Maturing a Minibinder Against an Enterobacterales Gluconolactonase

The target is a gluconolactonase from Enterobacterales, a member of an enzyme family that opens sugar lactones; the sequence here may be one domain of it.

Target sequence: MDGKDLTLRTTITETGKYGTGLALDAAASRLYVTNADGELVTIDTKTNKVLSRKKLDESKEHFFLNISLDPANHRAFITDSKQPQVLVVDTNNGNILQKIDVPESLAVLFNPARNEVYVTHRKEGTVSVIDAKSYKLLETIKTPTHPNSLALSPDGKTLYVSVKQASSREKEATDPDDVIRIALK

The site combines strands and loops from two stretches, Lys142 to Lys164 and Glu172 to Ile182. It offers greasy patches (Ala151, Val161, Val179, Ile180), an aromatic ring (Tyr160), an acidic loop (Asp175, Asp177, Asp178) and a basic residue (Arg181). The binder is a 65-residue minibinder.

Starting binder sequence: EYDRFSLFYSNGWNITRVEEESPENVTIYLSRTLPSGAIARLILRVRDGKPSSELDGVTPPARRR

Predicted starting complex, target first:
Amino acid sequence: MDGKDLTLRTTITETGKYGTGLALDAAASRLYVTNADGELVTIDTKTNKVLSRKKLDESKEHFFLNISLDPANHRAFITDSKQPQVLVVDTNNGNILQKIDVPESLAVLFNPARNEVYVTHRKEGTVSVIDAKSYKLLETIKTPTHPNSLALSPDGKTLYVSVKQASSREKEATDPDDVIRIALK
Amino acid sequence: EYDRFSLFYSNGWNITRVEEESPENVTIYLSRTLPSGAIARLILRVRDGKPSSELDGVTPPARRR
């Protein structure tokens, strides 16, 4: 029958259409998975067992896309293709701490070095910079085309954003995908 | 206000890791899930301020069991 590793692999990979976002808290041995049904799934990585599976906001339709963690403060930041907001969730109990109003969002990234959250908005061609203490929008950064993903330099002072072109296969070969590098202020 | 590095590849690559030794010497790892479920990987290297990219490989779809 299945072992621990196979059981977790079977649960996650065989229902892969569920898992839209993943975030690991290695120190706490927790893996968080968001899915298209607006659930947060919490997995104990020592045992590979699902600890909980919770719909975060049952009153509305959700399609969660991505998740980023602030493990030190037990927070998760979750984007959604169905709601123009980022959910802030207490990772200990699944309670909603805040709903941050932003345009339809794709990627999200927490920066512990600056206590900030970055969110991509594909349609607007922008990245929101949000204060993680007050949840206020600090800045909207214009990017080329369609920002897709986010990453930080190891020191947290530089934000990298991938941007994609329309799916027309670059008829003119003028604008391939790019990576934008932004010095954070 | 921002630097811009071309991947020479299109269709929605995700940054998975950044290694930054200096602003002029950066390695950026990217991936993309193909329709088959396989994961294609790219490496964007900035060396002495000059970008280059290469396909780093393809990981087959995850094993089922």
């Amino acid at each position: 029958m299945d072992g621990k590793d196979l059981t977790l692999r079977t649960t996650i990979t065989e229902t892969g259409k569920y898992g839209t976002g993943l975030a690991l808290d290695a120190a706490a041995s927790r893996l968080y998975v968001t899915n298209a049904d607006g659930e947060l799934v919490t997995i104990d990585t020592k045992t590979n067992k699902v600890l909980s599976r919770k719909k975060l906001d049952e009153s509305k339709e959700h399609f969660f896309l991505n998740i980023s963690l602030d493990p030190a403060n037990h927070r998760a930041f979750i984007t959604d293709s169905k709601q123009p907001q980022v959910l802030v969730v207490d990772t200990n109990n699944g309670n909603i701490l805040q709903k941050i109003d932003v345009p339809e969002s794709l990627a999200v990234l927490f920066n512990p070095a600056r206590n900030e959250v970055y969110v991509t908005h594909r349609k607007e061609g922008t990245v929101s910079v949000i204060d993680a203490k007050s949840y206020k929008l600090l800045e909207t950064i214009k990017t080329p085309t369609h920002p897709n993903s986010l990453a930080l330099s190891p020191d947290g002072k530089t934000l990298y954003v991938s941007v994609k072109q329309a799916s027309s296969r670059e008829k003119e070969a003028t604008d391939p995908d790019d990576v934008i590098r932004i010095a954070l202020k | 206000e921002y630097d811009r590095f071309s991947l020479f590849y299109s269709n929605g690559w995700n940054i998975t890791r950044v290694e930054e030794e200096s602003p002029e010497n950066v390695t950026i790892y990217l991936s993309r899930t193909l329709p088959s479920g396989a994961i294609a990987r790219l490496i964007l290297r900035v060396r002495d301020g000059k970008p280059s990219s290469e396909l780093d490989g393809v990981t087959p779809p995850a094993r089922r069991r």

Nobody has measured binding here: the structures and the effects described both come from a prediction model. Each round tests mutations on the parent sequence, meaning the best design so far.

Round 1. The mutation is Phe8 to Asn, in a binder loop. Phe8 only grazes the target's Pro176 and Asp177. Phe8 to Asn was evaluated for its effect on binding to the target, and the computed call is favorable. Asn8 still grazes Pro176, so contacts don't explain the gain; a polar side chain may simply suit a spot with so little to pack against. The parent sequence now carries Asn8.

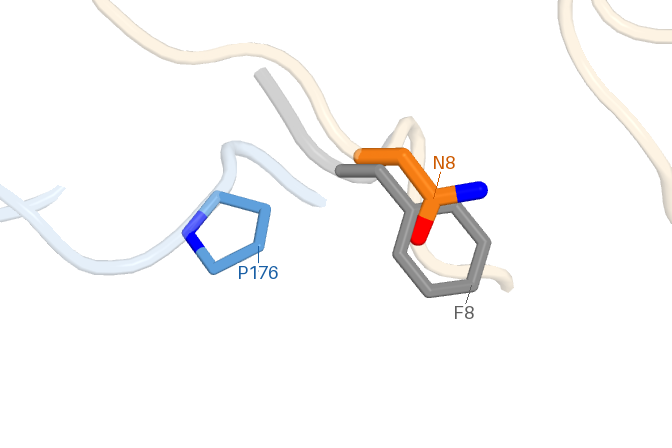
Close-up of the binder mutation Phe8 to Asn, with the old side chain in gray, the new one in orange and target residue Pro176 in blue. Throughout, dashed lines are the polar contacts of just the one model drawn; the description keeps to bonds found in a majority of the models.

Round 2. Three mutations come together: Asp3 to Tyr, Arg4 to His and Asn14 to Trp. Asp3 forms a salt bridge with the target's Arg181, and Arg4 forms one with its Asp178. Asn14 hydrogen-bonds to target Asn148 and packs on Ser149. It would seem that the trio leaves predicted affinity for the target far lower. The model no longer places the binder confidently, so no new contacts can be read. Losing the charge on Asp3 probably contributes, but the three effects can't be separated. The parent sequence stands.

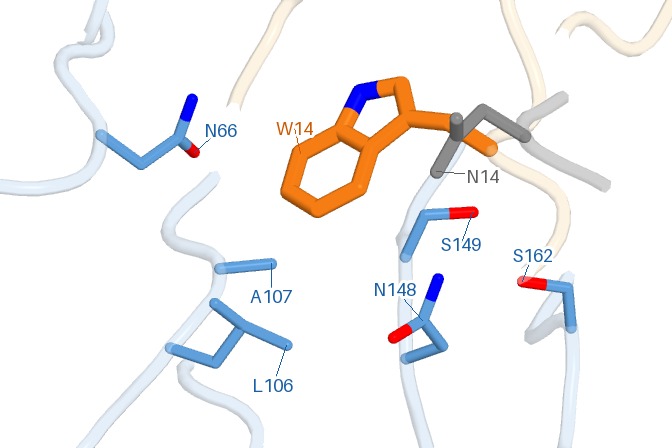
Close-up of the binder mutation Asn14 to Trp, with target residues including Asn148, Ser149 and Ser162.

Round 3. The mutations are Phe5 to Val and Leu7 to Phe. Phe5 packs on the target's Arg181 and pairs backbone to backbone with Val179; Leu7 does the same with Asp177 and packs on Asp177 and Val179. In terms of predicted binding, the pair is a long step backward from the parent sequence, which is kept. The binder again has no reliable placement. Valine is smaller than phenylalanine and may cover Arg181 less well, though either mutation could be to blame.

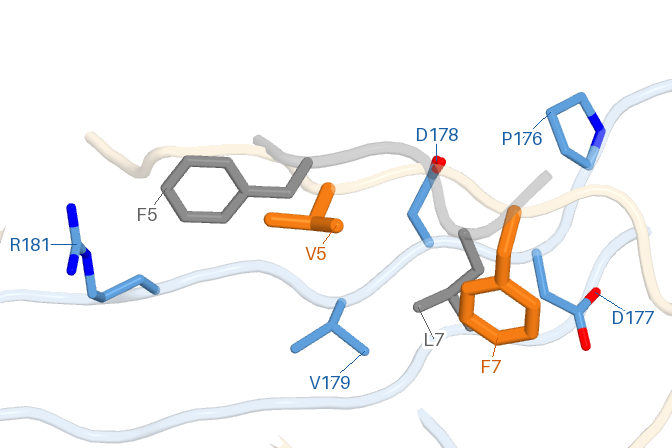
Close-up of the binder mutations Leu7 to Phe and Phe5 to Val, with target residues Pro176 to Val179 and Arg181.

Round 4. Tyr2 to Val is tested alone. Tyr2 packs on the target's Pro144, Ile180 and Ile182. Tyr2 to Val was evaluated for its effect on binding to the target, and the computed call is neutral. Val2 keeps both isoleucines but loses Pro144. Either side chain can offer a nonpolar surface to the isoleucines, which may be why little changes. The parent sequence keeps Tyr2.

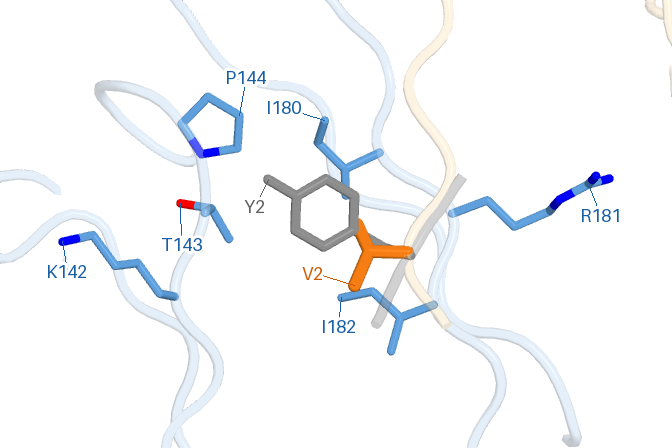
Close-up of the binder mutation Tyr2 to Val, with target residues including Pro144, Ile180 and Ile182.

Round 5. The mutations are Arg4 to Asp and Tyr9 to Met. Arg4 packs on the target's Pro144 and Ile180 and forms a salt bridge with Asp178; Tyr9 pairs with Asp177 through backbone atoms. It would seem that the pair leaves predicted affinity for the target much lower, with no trustworthy pose. Asp4 would set a negative charge near the target's own Asp178, a likely source of repulsion, although the share due to Met9 is unknown. The parent sequence is unchanged.

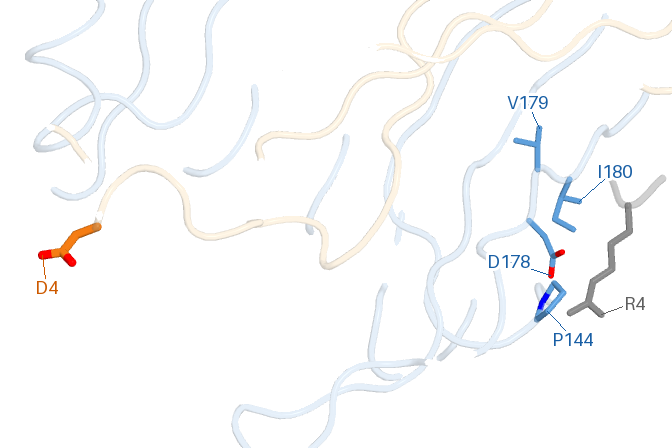
Close-up of the binder mutation Arg4 to Asp, the variant laid onto the earlier design's pose, with target residues Pro144, Asp178, Val179 and Ile180.

Round 6. Ile15 to Asn is a single mutation on the binder's second strand. Ile15 packs on the target's Ala151, Tyr160, Val161, Ser162 and Val179, while its backbone hydrogen-bonds to Ser149. In terms of predicted binding, Ile15 to Asn is a severe step backward from the parent sequence, which stays. The pose is lost. Here one mutation carries the whole effect, and the likely reason is a polar side chain placed in a largely greasy pocket.

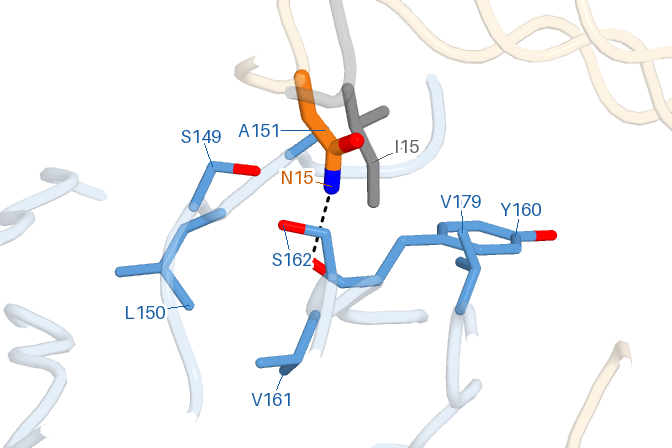
Close-up of the binder mutation Ile15 to Asn, with target residues including Ala151, Tyr160, Val161 and Val179.

Round 7. The mutations are Phe5 to Arg, Gly12 to Asp and Trp13 to Phe. Phe5 packs on the target's Arg181, Gly12 hydrogen-bonds to Asp177 through its backbone, and Trp13 packs on Asp177 while its backbone bonds to Asn148, Ser162 and Asp177. The trio was evaluated for its effect on binding to the target, and the computed call is strongly unfavorable. No dependable pose remains. Two like charges may now meet, Arg5 with Arg181 and Asp12 with Asp177, but no single mutation can be blamed. The parent sequence holds.

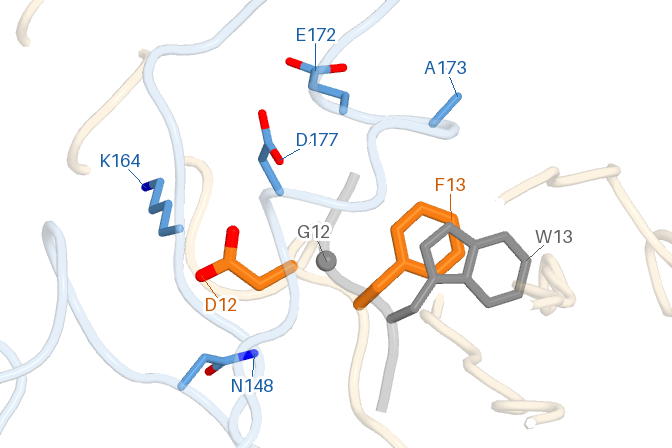
Close-up of the binder mutations Trp13 to Phe and Gly12 to Asp, with target residues including Asn148, Glu172 and Asp177.

Round 8. The mutations are Ser6 to Tyr and Tyr9 to Ile. Ser6 lightly touches the target's Pro176, Asp177 and Asp178; Tyr9 pairs with Asp177 by backbone. It would seem that the pair leaves predicted affinity for the target lower. Yet Tyr6 gains packing on Pro176 and Ile9 keeps the backbone pairing, so the contacts don't explain the loss. The parent sequence remains.

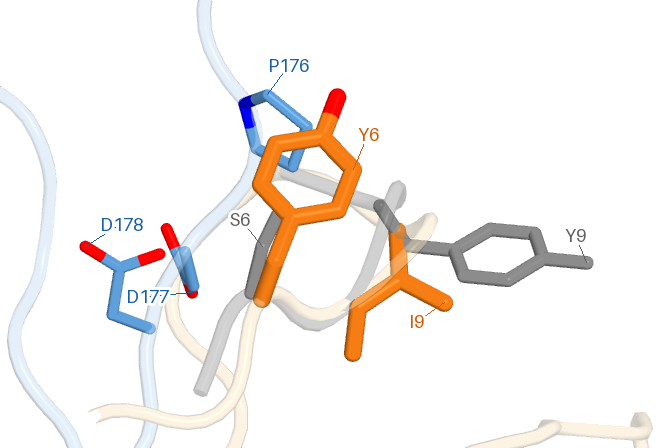
Close-up of the binder mutations Ser6 to Tyr and Tyr9 to Ile, with target residues Pro176, Asp177 and Asp178.

Round 9. The mutations are Tyr9 to Arg and Pro23 to Leu, both in loops. Tyr9 has its backbone pairing with the target's Asp177, and Pro23 has a backbone hydrogen bond to Arg181. In terms of predicted binding, the pair is a large improvement over the parent sequence. Both backbone bonds persist, and Leu23 adds packing on Arg181. Arg9 also brings positive charge near an acidic loop, which may help, though no salt bridge appears. The credit stays shared, and both mutations join the parent sequence.

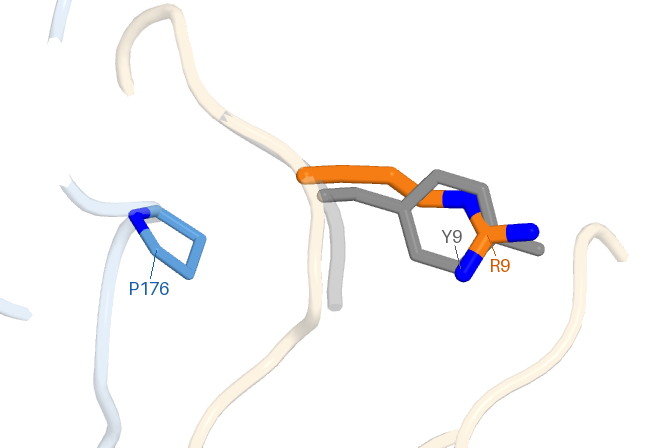
Close-up of the binder mutation Tyr9 to Arg, with target residue Pro176.

Round 10. The mutations are Asp3 to Glu, Arg9 back to Tyr, and Asn11 to Ser. Asp3 holds the target's Arg181 by salt bridge and backbone pairing, Arg9 pairs with Asp177, and Asn11 grazes Asp177. The trio was evaluated for its effect on binding to the target, and the computed call is strongly unfavorable. Glu3 keeps its predecessor's contacts and Ser11 still grazes Asp177, but Tyr9 now lacks the backbone pairing and Leu7 no longer packs on Asp178. Loss of the positive charge at position 9 may matter too. The parent sequence keeps Arg9.

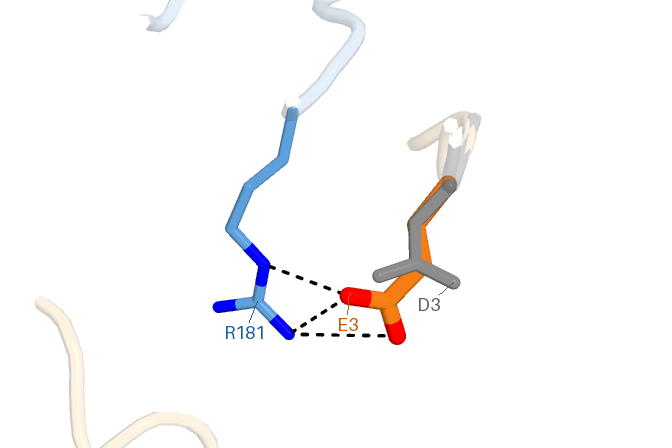
Close-up of the binder mutation Asp3 to Glu, with target residue Arg181.

Round 11. The mutations are Glu1 to Ser, Ala38 to Gly and Ala62 to Pro. None of the old residues has a steady contact with the target. It would seem that the trio leaves predicted affinity for the target higher. The new residues make no steady contact either, so the interface doesn't explain the gain; any benefit may come through the binder's own fold. All three enter the parent sequence together.

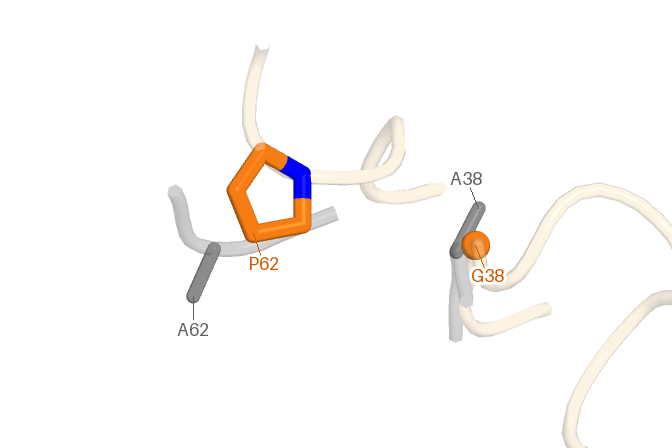
Close-up of the binder mutations Ala62 to Pro and Ala38 to Gly, with no target residue close enough to be drawn.

Round 12. Ser31 to Thr is a single mutation on the third strand, where Ser31 has no steady contact with the target. In terms of predicted binding, Ser31 to Thr is neither a gain nor a loss relative to the parent sequence, which keeps Ser31. Thr31 makes no steady contact either, and the two side chains are similar small, polar ones, so little change is unsurprising.

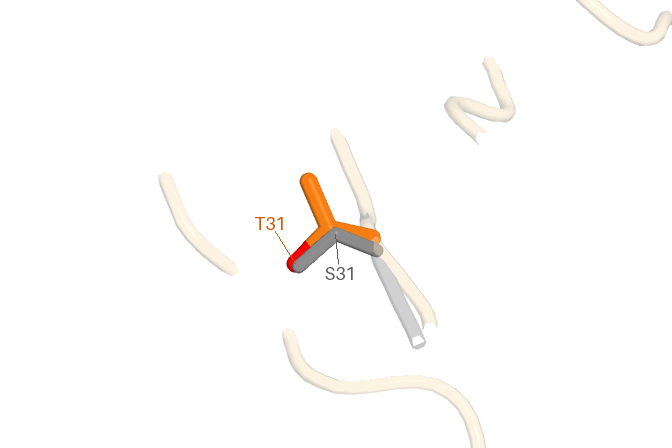
Close-up of the binder mutation Ser31 to Thr, with no target residue close enough to be drawn.

Round 13. Asp3 to Glu and Asn11 to Ser return, this time with Arg9 left in place. Asp3 bridges to the target's Arg181, and Asn11 grazes Glu172 and Asp177. The pair was evaluated for its effect on binding to the target, and the computed call is unfavorable. Glu3 retains the salt bridge, the packing and the backbone pairing, while Ser11 loses only its light touch on Glu172. Those contacts don't account for the loss. The parent sequence is kept.

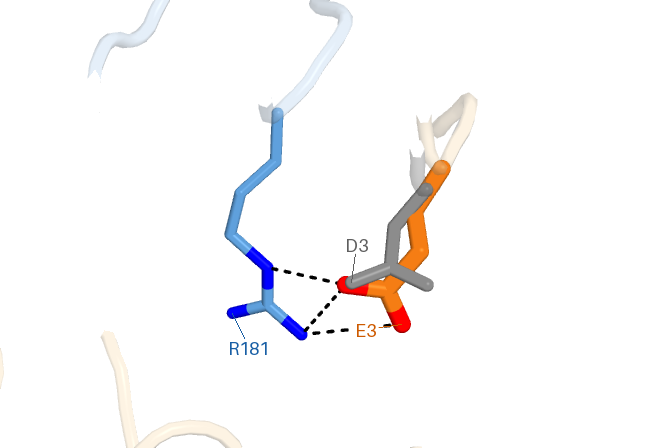
Close-up of the binder mutation Asp3 to Glu beside target residue Arg181.

Round 14. The mutations are Phe5 to Val, Asn8 to Thr and Glu20 to Tyr. Phe5 packs on the target's Arg181, and Asn8 grazes Pro176 and Asp177. Glu20 packs on Ser153 and hydrogen-bonds to Tyr160, despite sitting near the like-charged Asp155. It would seem that the trio leaves predicted affinity for the target far lower, without a confident placement. The smaller Val5 may again be part of the problem, but the mutations can't be untangled. The parent sequence survives.

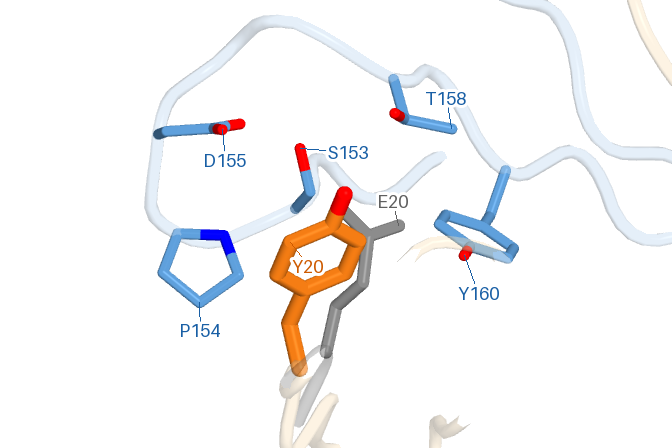
Close-up of the binder mutation Glu20 to Tyr, the variant laid onto the earlier design's pose, with target residues including Ser153, Asp155 and Tyr160.

Round 15. The mutations are Ser6 to Gly and Trp13 to Phe. Ser6 grazes the target's Pro176, Asp177 and Asp178; Trp13 packs on Asp177, with backbone bonds to Asn148, Ser162 and Asp177. In terms of predicted binding, the pair is a step backward from the parent sequence, which stays. Phe13 merely grazes Ser162 and Asp177, Gly6 no longer reaches Pro176, and Arg9 loses its backbone pairing. Phenylalanine is smaller than tryptophan, which probably weakens the packing.

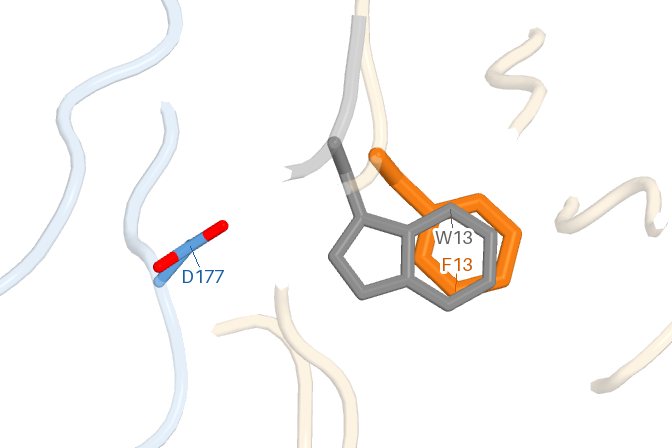
Close-up of the binder mutation Trp13 to Phe, with target residue Asp177.

Round 16. The mutations are Asp3 to Arg, Ser10 to Met and Leu23 to Ala. Asp3 bridges to the target's Arg181, Leu23 packs on that same residue, and Ser10 grazes Asp175, Pro176 and Asp177. The trio was evaluated for its effect on binding to the target, and the computed call is strongly unfavorable. Met10 gains packing on Ala173 and Asp175, but Arg3 keeps only the backbone pairing and Ala23 barely reaches Arg181. Arg3 facing Arg181 puts like charges together, a probable cost. The parent sequence is not replaced.

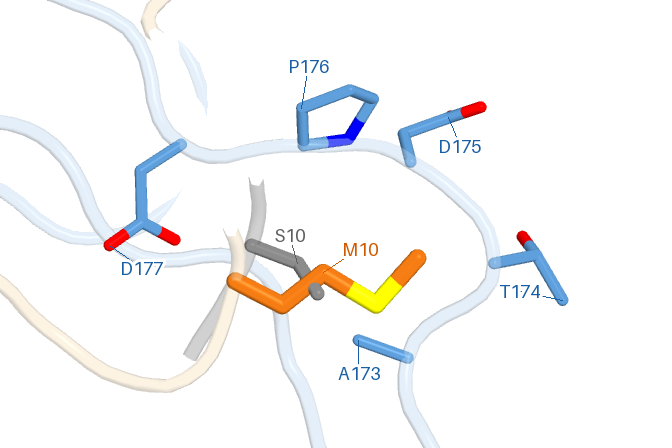
Close-up of the binder mutation Ser10 to Met, with target residues including Ala173, Asp175 and Asp177.

The best design overall is therefore the parent sequence left by Round 11, with Ser1, Asn8, Arg9, Leu23, Gly38 and Pro62. It is predicted to bind far better than the starting design.

Final binder sequence: SYDRFSLNRSNGWNITRVEEESLENVTIYLSRTLPSGGIARLILRVRDGKPSSELDGVTPPPRRR

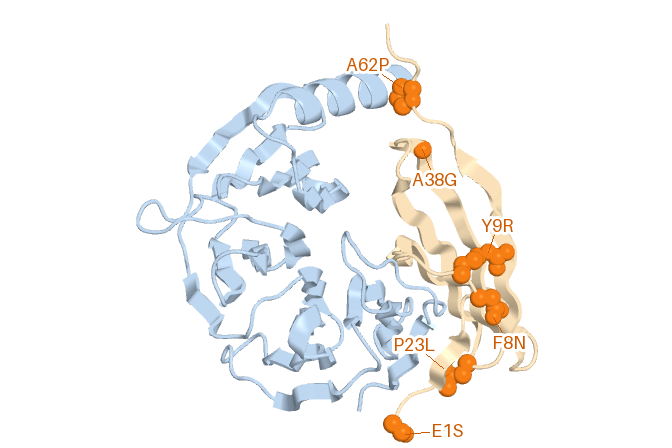
The whole final complex, with the target in pale blue, the binder in pale orange and the side chains that differ from the start as orange spheres.

What does this target want from a binder? The clearest lesson is at position 15, where the predictions favor a greasy side chain among Ala151, Tyr160, Val161 and Val179; asparagine alone is enough to lose the pose. Position 2 is more forgiving, since tyrosine and valine score alike against the isoleucines.

Charge matters at the edges. The predictions favor a negative residue at position 3, facing Arg181, and aspartate over glutamate, though glutamate was only tried alongside other mutations. They favor arginine at position 4, facing Asp178, and at position 9, near the acidic loop. Leucine at 23 adds cover over Arg181. Large aromatics look best at 5 and 13, with the caution that their replacements never came alone.

Asparagine serves better than phenylalanine at position 8, where contact is slight. Residues away from the interface can matter too, as positions 1, 38 and 62 suggest jointly. What the predictions advise against is a polar residue in the greasy pocket, a charge facing its like, and trust in contacts alone: a new contact at position 6 or 10 came with no overall gain.